Designing a Binder for a Wolbachia XRE Family Transcriptional Regulator

The target is an XRE family transcriptional regulator from an unclassified Wolbachia, and the binder is a minibinder of 91 residues. The site poses a mixed chemical problem. Its floor is greasy, with target residues Val12, Met16, Phe62, Val72 and Ile74, but its rim is charged: Glu2, Asp59, Glu71 and Glu73 are acidic, while Lys77 and Lys78 are basic. A binder has to bury hydrophobic side chains in the middle and match charges around them. Every structure and every outcome below is a model's prediction, and no experiment has tested any of them.

Target sequence: MEKTIIANGNNVKTEMLSIVRNIIKANGWTQKKAADVLKIDQPKVSAIVNLKTKGFSLDRIFMFLSLLGYEVEITVKKANELHVVG

Starting binder: GPPAKVSLPDFPVTFTVRPARGKPLTTRAEVRAAILRQIRRIARGLPLSEAQKRAFIELMDFYKDVPDGGEDDDAADDLEALARRLLRRLQ

Backbone model:
């Protein structure tokens, strides 16, 4: 699976957490099994499944993805497009 | 799309999730080191405007939300501060 998330300040954590949730669901794991795989407790797994982003730093979410066998590449677009206003 | 009025610029950062090539990273320290390597490579590979640097740091800070009472929240280091320091040094 490969997914690009465009970080605009509004949805990056939610989108990345949803990828983690979807992998949990695709594997058919119980919350107990997911907790073991992700090295967290079950309340934290429940927060992931419900896309509650409060309490998850970005590096934590990167670690979840890494434990699931995924990596995250960060890219930056060209500078001359950063100050476009409508 | 948004209403036709002046708005803040879009943040220029893209995150791509793909299957890992190689050893999985299993600690917060390893993950942070990998993030910092990417930030360093980005800064060295392209001229970044001050607006780009600020937008990237603000994005990291915005998503570094630490709720009261969570165990991982005390271990959540300030990745934003590290990125900010690195980008300043590369100017």
């Amino acid at each position: 699976m490969e997914k690009t998330i465009i970080a605009n300040g509004n949805n990056v954590k939610t989108e990345m957490l949803s990828i983690v949730r979807n992998i949990i669901k695709a594997n058919g794991w119980t919350q107990k099994k997911a907790a073991d795989v992700l090295k967290i407790d079950q309340p934290k797994v429940s927060a992931i499944v419900n896309l509650k982003t409060k309490g998850f730093s970005l590096d934590r979410i990167f670690m979840f993805l890494s434990l699931l066998g995924y990596e995250v590449e960060i890219t930056v677009k060209k500078a001359n497009e950063l100050h476009v206003v409508g | 799309g948004p209403p036709a009025k002046v708005s803040l610029p879009d943040f220029p950062v893209t995150f791509t999730v793909r299957p890992a090539r190689g050893k999985p990273l299993t600690t917060r320290a390893e993950v942070r080191a990998a993030i910092l390597r990417q930030i360093r490579r980005i800064a060295r590979g392209l001229p970044l405007s001050e607006a780009q640097k600020r937008a990237f740091i603000e994005l990291m800070d915005f998503y570094k939300d630490v709720p009261d009472g969570g165990e991982d929240d005390d271990a959540a280091d300030d990745l934003e501060a590290l990125a900010r320091r690195l980008l300043r040094r590369l100017q």

In the starting model, binder residues 12 to 18 form a strand that exchanges backbone hydrogen bonds with two stretches of the target, around residues 3 to 7 and 69 to 77. Phe15 points into the greasy floor, and Arg18 forms salt bridges with target Glu2 and Glu73. A binder helix, including Arg28, Val31, Arg32, Ile35, Gln38 and Ile42, covers target residues from Asp59 to Met63 and the strand near Ile74. This design is the first baseline, and each mutant is compared with the baseline of its moment.

1. What happens when the central aromatic becomes a flexible chain, in the mutant p.Phe15Met/p.Pro19Gln/p.Asp73Pro? Phe15 sits mid-strand against target Ala7, Val12, Met16, Phe62, Val72 and Ile74; Pro19 touches target Tyr70, and Asp73, in a loop, only grazes Gly55. Computed binding stays level, so the baseline is unchanged. Met15 keeps Val12, Met16, Phe62 and Val72 but gives up Ala7 and Ile74, while Gln19 still rests on Tyr70 and Pro73 has no lasting contact. Methionine is also hydrophobic, which probably explains why the floor tolerates it here.

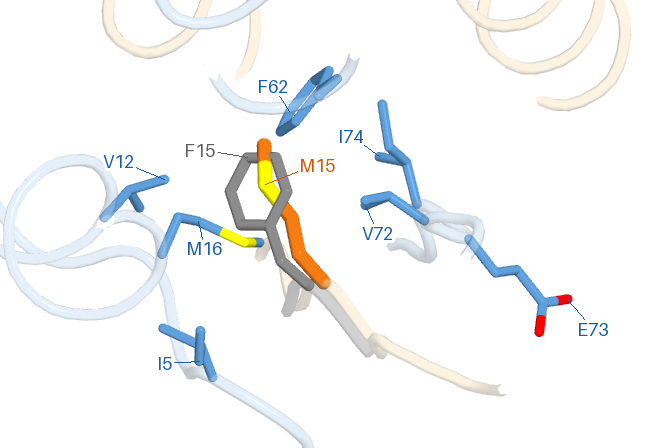
Close-up of p.Phe15Met, with the old side chain in gray, the new one in orange, and target residues Ile5, Val12, Met16, Phe62, Val72, Glu73 and Ile74 in blue. These views use one predicted model apiece and draw its polar contacts as dashes; the discussion ignores those that don't recur across predictions.

2. Can the helix carry a longer side chain over the target's Phe62? The mutant is p.Val31Met/p.Gln52Phe/p.Phe62Thr. Val31 lies against target Asp59, Phe62 and Met63, while binder residues 52 and 62, both on the second helix, have no lasting target contact. The modelled interface neither improves nor deteriorates to any clear degree, and the baseline stands. Met31 meets the same three target residues, and the other two positions remain out of contact. One hydrophobic residue replaces another at position 31, so a level result is plausible.

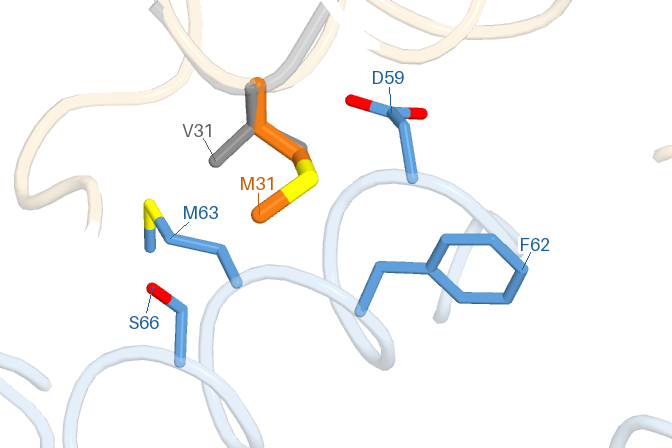
Close-up of p.Val31Met beside target residues Asp59, Phe62, Met63 and Ser66.

3. How does the start of the strand respond to an acid, and its end to a proline, in p.Pro12Asp/p.Ala20Pro? Pro12 shares a backbone hydrogen bond with target Lys77 and lies against Lys77 and Leu82. Ala20 has a backbone hydrogen bond with target Gly69 and touches Tyr70. Predicted affinity is about the same, and the baseline is kept. Asp12 retains its backbone bond to Lys77 but not the side-chain packing; Pro20 loses the bond to Gly69, and neighbouring Pro19 loses Tyr70. Proline has no backbone N-H to offer, so any benefit from Asp12 may be masked by the damage at position 20, though this pair cannot show it.

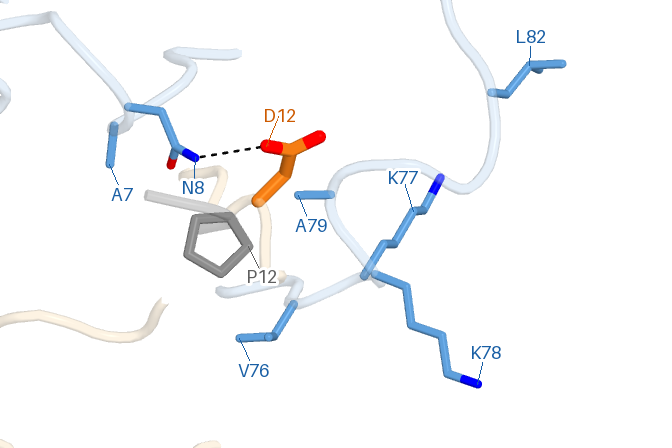
Close-up of p.Pro12Asp with target residues Ala7, Asn8, Val76, Lys77, Lys78, Ala79 and Leu82.

4. Does trimming a ring at the edge matter? In p.Val6Leu/p.Tyr63Ala, Val6 is in a loop without lasting target contact, and Tyr63, on the second helix, only brushes target Leu58. Computed binding shows no clear change, so neither change is carried forward. Ala63 loses even that light touch, Leu6 finds no partner, and the predicted pose shifts, with Arg18 now also resting on target Glu71. Since both original side chains contributed little contact, a flat result is unsurprising.

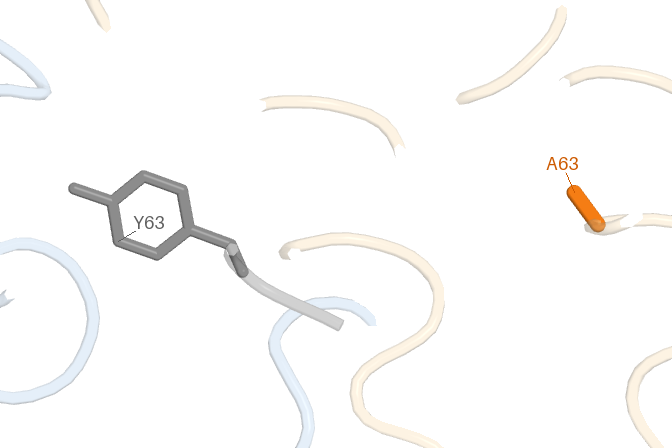
Close-up of p.Tyr63Ala, with the old binder laid onto the new pose and no target residue close enough to be drawn.

5. What if the central ring gains a hydroxyl group while a lysine on the second helix becomes aromatic? The mutant is p.Phe15Tyr/p.Lys64Phe. Phe15 fills the greasy floor as before, and Lys64 has no lasting target contact. This mutant is expected to enhance affinity, and both changes enter the baseline. Tyr15 keeps Val12, Met16, Phe62, Val72 and Ile74, losing only Ala7. Phe64 now lies on target Leu58, where Tyr63 joins it, and Arg18 reaches Glu71 as the pose shifts. Added hydrophobic contact around Leu58 is a likely contributor, but the two changes are not separated.

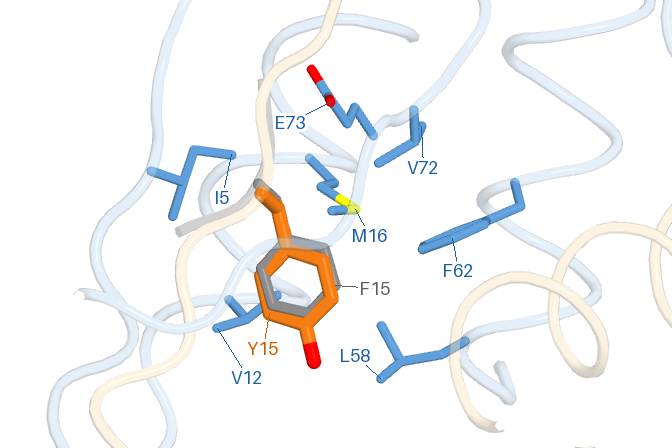
Close-up of p.Phe15Tyr with target residues Ile5, Val12, Met16, Leu58, Phe62, Val72 and Glu73.

6. How much does one acidic residue in a binder loop contribute? The single change p.Glu71Gly removes a side chain that rests on target Lys44 and forms a salt bridge with it. Computed binding goes down, and the baseline keeps its glutamate. Gly71 has no lasting contact with the target, and binder Thr26 also loses its backbone hydrogen bond to target Lys39. Because this change is made alone, the predicted loss belongs to it, and the missing opposite charge near Lys44 is the probable reason.

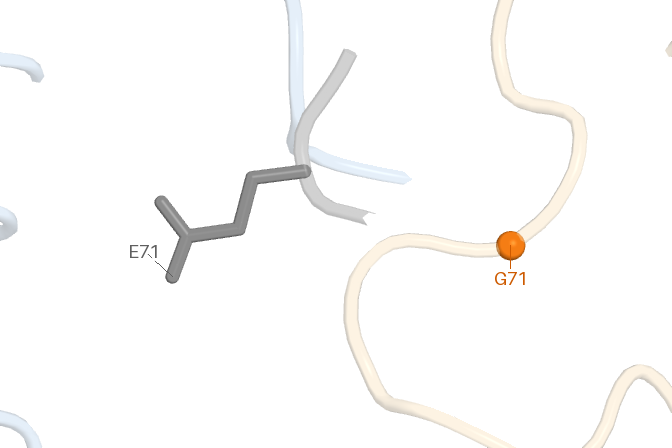
Close-up of p.Glu71Gly, with the old binder laid onto the new pose and no target residue close enough to be drawn.

7. Can an aromatic ring replace the arginine that faces the target's acidic patch? The mutant is p.Arg18Phe/p.Phe64Ile/p.Asp72Leu. Arg18 touches target Glu2, Glu71 and Glu73, with salt bridges to Glu2 and Glu73; Phe64 covers Leu58; Asp72 barely meets Lys54 and Gly55. The modelled interface deteriorates, and all three changes are dropped. Phe18 still touches Glu71 and Glu73 but loses Glu2 and both salt bridges. Ile64 moves its contact to Asp59, and Leu72 has none. A neutral ring cannot answer acidic partners, which probably accounts for part of the loss, although the others may share it.

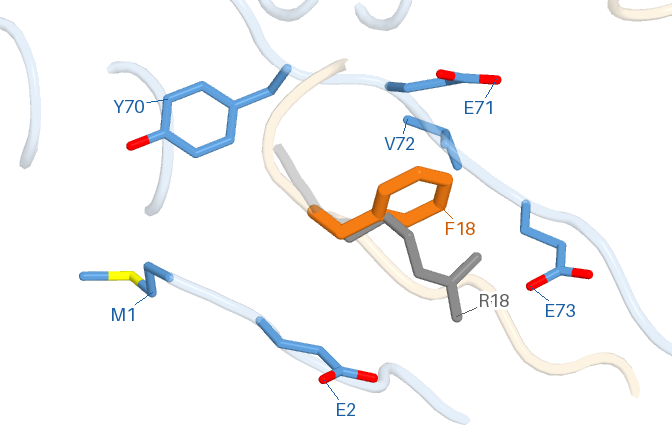
Close-up of p.Arg18Phe with target residues Met1, Glu2, Tyr70, Glu71, Val72 and Glu73.

8. Does the greasy floor need a ring, or will a branched aliphatic chain do? In p.Tyr15Ile/p.Tyr63Val, Tyr15 covers target Val12, Met16, Phe62, Val72 and Ile74, and Tyr63 rests on Leu58. The mutant is expected to hurt binding, and the baseline stays put. Ile15 keeps only Val12 and Met16 of those side-chain contacts, while Val63 still touches Leu58. On the first helix, Arg32 loses its salt bridge with target Asp59, and Ile35 also leaves that residue. Isoleucine is smaller than tyrosine and probably leaves the floor underfilled, though Val63 changes alongside it.

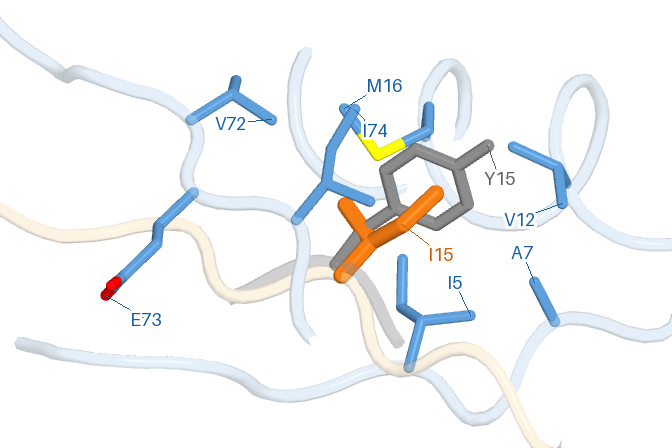
Close-up of p.Tyr15Ile with target residues Ile5, Ala7, Val12, Met16, Val72, Glu73 and Ile74.

9. What does a second-helix aspartate do when it faces a region containing the target's Asp59? The single change p.Asp65Met replaces an acid that has no lasting target contact. Computed binding goes up, and Met65 joins the baseline. The new side chain rests on Asp59. The improvement comes despite two losses: Thr26's backbone hydrogen bond to Lys39 and Arg32's salt bridge with Asp59. Taking a negative charge away from an acidic neighbour is a likely reason, and here the gain belongs to one change.

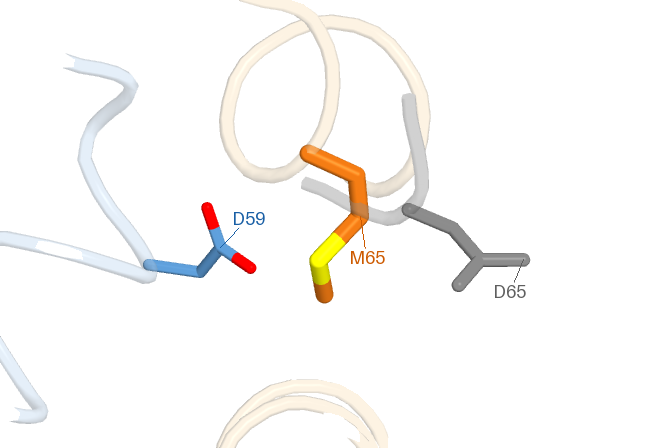
Close-up of p.Asp65Met beside target residue Asp59.

10. Could a tyrosine do the work of a helix glutamine? The mutant is p.Thr27Met/p.Gln38Tyr/p.Asp74His. Gln38's side chain hydrogen-bonds to the backbone of target Val72 and Ile74, and it also rests on Glu73 and Ile74. Thr27 barely touches Met63, and Asp74 has no lasting contact. Predicted affinity falls sharply, and none of the changes is kept. Tyr38 holds the bond to Ile74 but not the one to Val72, the pose shifts, and Ile42 loses its contact with Ile74. Tyrosine's greater bulk may disturb this close fit, but three changes arrive together and the blame cannot be assigned.

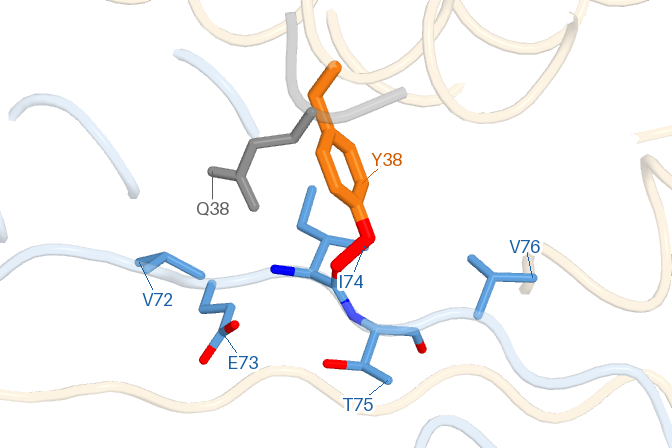
Close-up of p.Gln38Tyr with target residues Val72, Glu73, Ile74, Thr75 and Val76.

11. Is there anything to gain from one more carbon on the strand? The single change p.Val13Ile affects a residue whose backbone hydrogen-bonds with target Ala7. Computed binding holds steady, so valine remains in the baseline. Ile13 keeps the bond to Ala7 and adds no lasting side-chain contact, although Arg32 recovers its salt bridge with Asp59. The two side chains are both hydrophobic and close in size, which suits a neutral result.

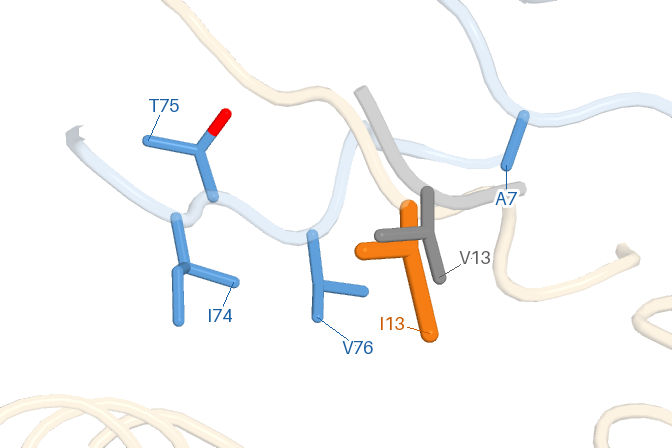
Close-up of p.Val13Ile with target residues Ala7, Ile74, Thr75 and Val76.

12. What if that isoleucine comes with two changes nearby, in p.Pro9Ser/p.Pro12Asp/p.Val13Ile? Pro9 has no lasting target contact, Pro12 rests on Lys77 and shares a backbone bond with it, and Val13 has its backbone bond to Ala7. The modelled interface improves, and all three changes become part of the baseline. Asp12 now touches both Lys77 and Ala79, Ile13 reaches Val76, and Ser9 grazes Ala79, while Asp10 forms a backbone hydrogen bond with Ala79. An acid near Lys77 is a favourable charge match. Ile13 alone is neutral in the preceding comparison, so the gain probably depends on Ser9, Asp12 or the combination.

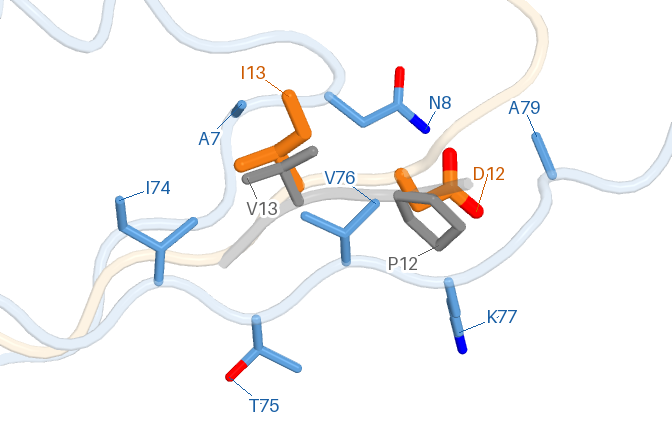
Close-up of p.Pro12Asp and p.Val13Ile with target residues Ala7, Asn8, Ile74, Thr75, Val76, Lys77 and Ala79.

13. What follows when a strand aromatic shrinks and a helix arginine loses its charge? In p.Phe11Leu/p.Arg32Ala, Phe11 covers target Val76 and Lys78, and Arg32 forms a salt bridge with Asp59. This pair is expected to reduce affinity, and the baseline is retained. Leu11 touches the same two target residues, but Ala32 touches none. Binder Asp68 gains a hydrogen bond to Thr53, while Arg28 loses its bond to Ser57 and Leu46 leaves Val76 and Lys77. The lost charge pairing at Asp59 is one likely cause, without excluding the smaller side chain at position 11.

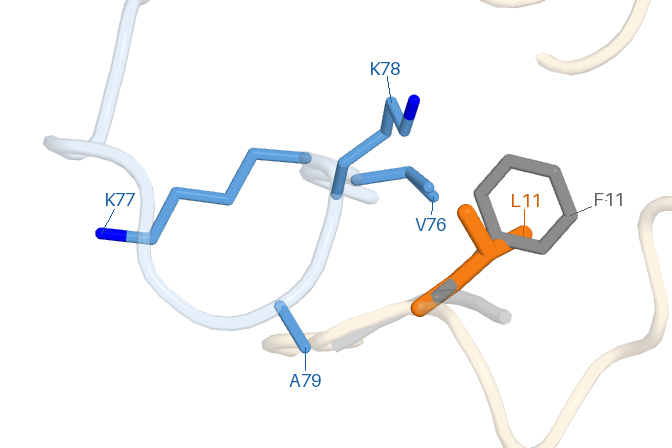
Close-up of p.Phe11Leu with target residues Val76, Lys77, Lys78 and Ala79.

14. Do positions 12 and 15 tolerate a return to their starting residues, in p.Asp12Pro/p.Tyr15Phe? Asp12 meets Lys77 and Ala79, and Tyr15 spans the target's greasy floor. Computed binding goes down, so both current residues stay. Pro12 keeps Lys77 but not Ala79, and Asp10 loses its backbone bond to Ala79. Phe15 regains Ala7 but gives up Met16. Proline also removes the negative charge beside Lys77, a plausible source of the loss, but the pair does not reveal how much each position contributes.

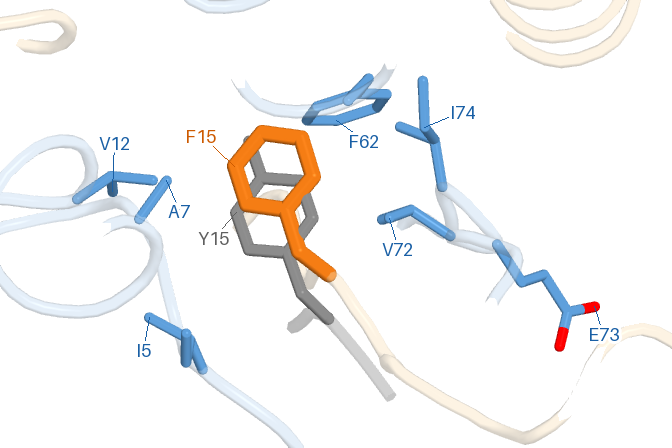
Close-up of p.Tyr15Phe with target residues Ile5, Ala7, Val12, Phe62, Val72, Glu73 and Ile74.

15. Can a helix residue with only a light target contact be cut back? The single change p.Ile39Ala tests a side chain that just grazes target Ile74. The mutant is expected to hurt, and isoleucine is kept. Ala39 has no lasting contact, Val31 exchanges Phe62 for Asp59, and Arg32 loses its salt bridge with Asp59. Met60 does pick up Ile74. Alanine is much smaller, so lost hydrophobic bulk is the probable root of the decline.

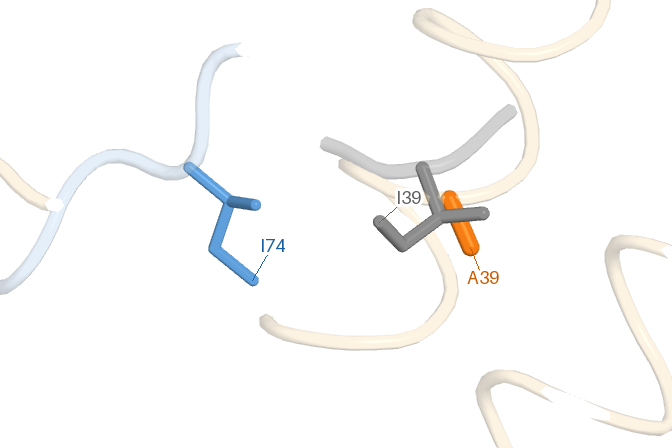
Close-up of p.Ile39Ala beside target residue Ile74.

16. Is an extra polar contact at the edge worth having? The single change p.Pro24Gln alters a loop residue that only brushes target Ser66. Predicted binding is essentially unchanged, and the baseline keeps its proline. Gln24's side chain now hydrogen-bonds to the backbone of Ser66 and Leu67. The contacts alone do not explain why these additions bring no visible benefit.

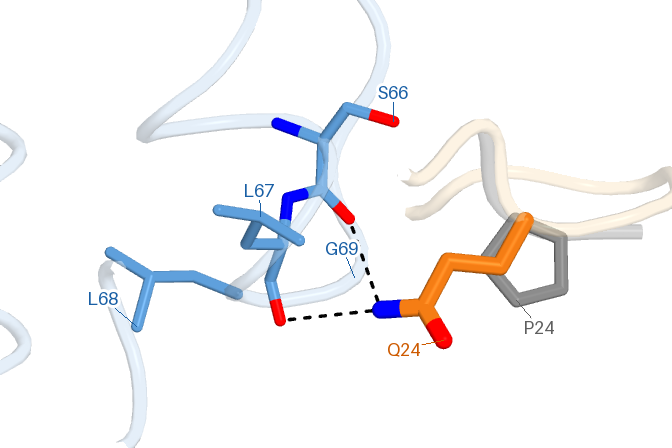
Close-up of p.Pro24Gln with target residues Ser66, Leu67, Leu68 and Gly69.

17. What if the strand loses both an aromatic and a charge, in p.Phe11Asn/p.Arg18Met/p.Gly70Gln? Phe11 covers Val76 and Lys78, Arg18 holds salt bridges to Glu2 and Glu73, and Gly70 lightly meets Lys54 and Gly55. The modelled interface deteriorates, and the baseline is untouched. Asn11 only grazes Lys77, Met18 touches Glu71 and Glu73 without any salt bridge, and Gln70 has no lasting contact. The pose shifts, and Ile13 loses its backbone bond to Ala7. Losing the positive charge opposite two acids is a likely contributor, but the changes cannot be separated.

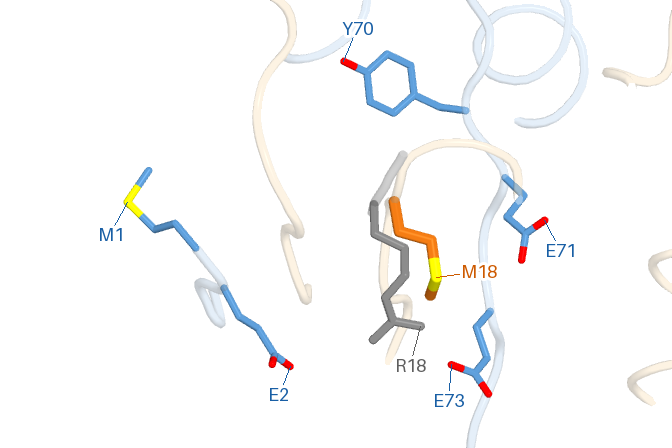
Close-up of p.Arg18Met with target residues Met1, Glu2, Tyr70, Glu71 and Glu73.

The best design overall is therefore the baseline that includes Ser9, Asp12, Ile13, Tyr15, Phe64 and Met65. Its computed binding is far better than that of the starting design.

Final binder: GPPAKVSLSDFDITYTVRPARGKPLTTRAEVRAAILRQIRRIARGLPLSEAQKRAFIELMDFYFMVPDGGEDDDAADDLEALARRLLRRLQ

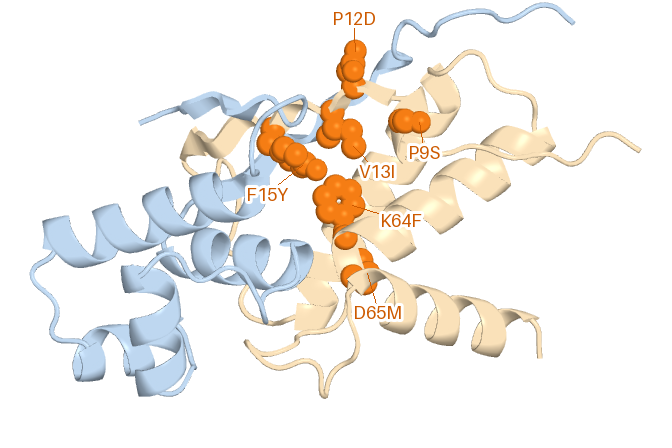
The whole final complex, with the target in pale blue, the binder in pale orange, and the side chains that differ from the start shown as orange spheres.

What, then, does this target want from a binder? The predictions favor a strand at binder residues 10 to 18 that keeps its backbone hydrogen bonds, with side chains matched to what each one faces. Position 15 wants a large hydrophobic side chain, preferably tyrosine: methionine holds level in an earlier background, while isoleucine and a return to phenylalanine both accompany losses. Position 18 favors arginine against target Glu2 and Glu73, since both neutral replacements appear in weaker mutants. Aspartate at position 12 suits the neighbourhood of Lys77, though its benefit is never isolated, and phenylalanine at position 11 is the safer choice over Val76 and Lys78.

On the helices, the predictions favor glutamine at 38 and arginine at 32, both with the doubt that comes from combined changes. The case for isoleucine at 39 is firmer, because alanine alone does harm. Near target Leu58 and Asp59, a hydrophobic residue at 65 is better than an acid, and phenylalanine at 64 arrives with a gain. Glutamate at 71 also earns its place when tested alone, although its contact with Lys44 is not among those listed for the final model.

The things to avoid are neutral side chains opposite the acidic patch, acids beside Asp59, and small residues where the helix meets Ile74. Positions 13 and 24 are more forgiving, and new hydrogen bonds at the edge do not guarantee stronger predicted binding.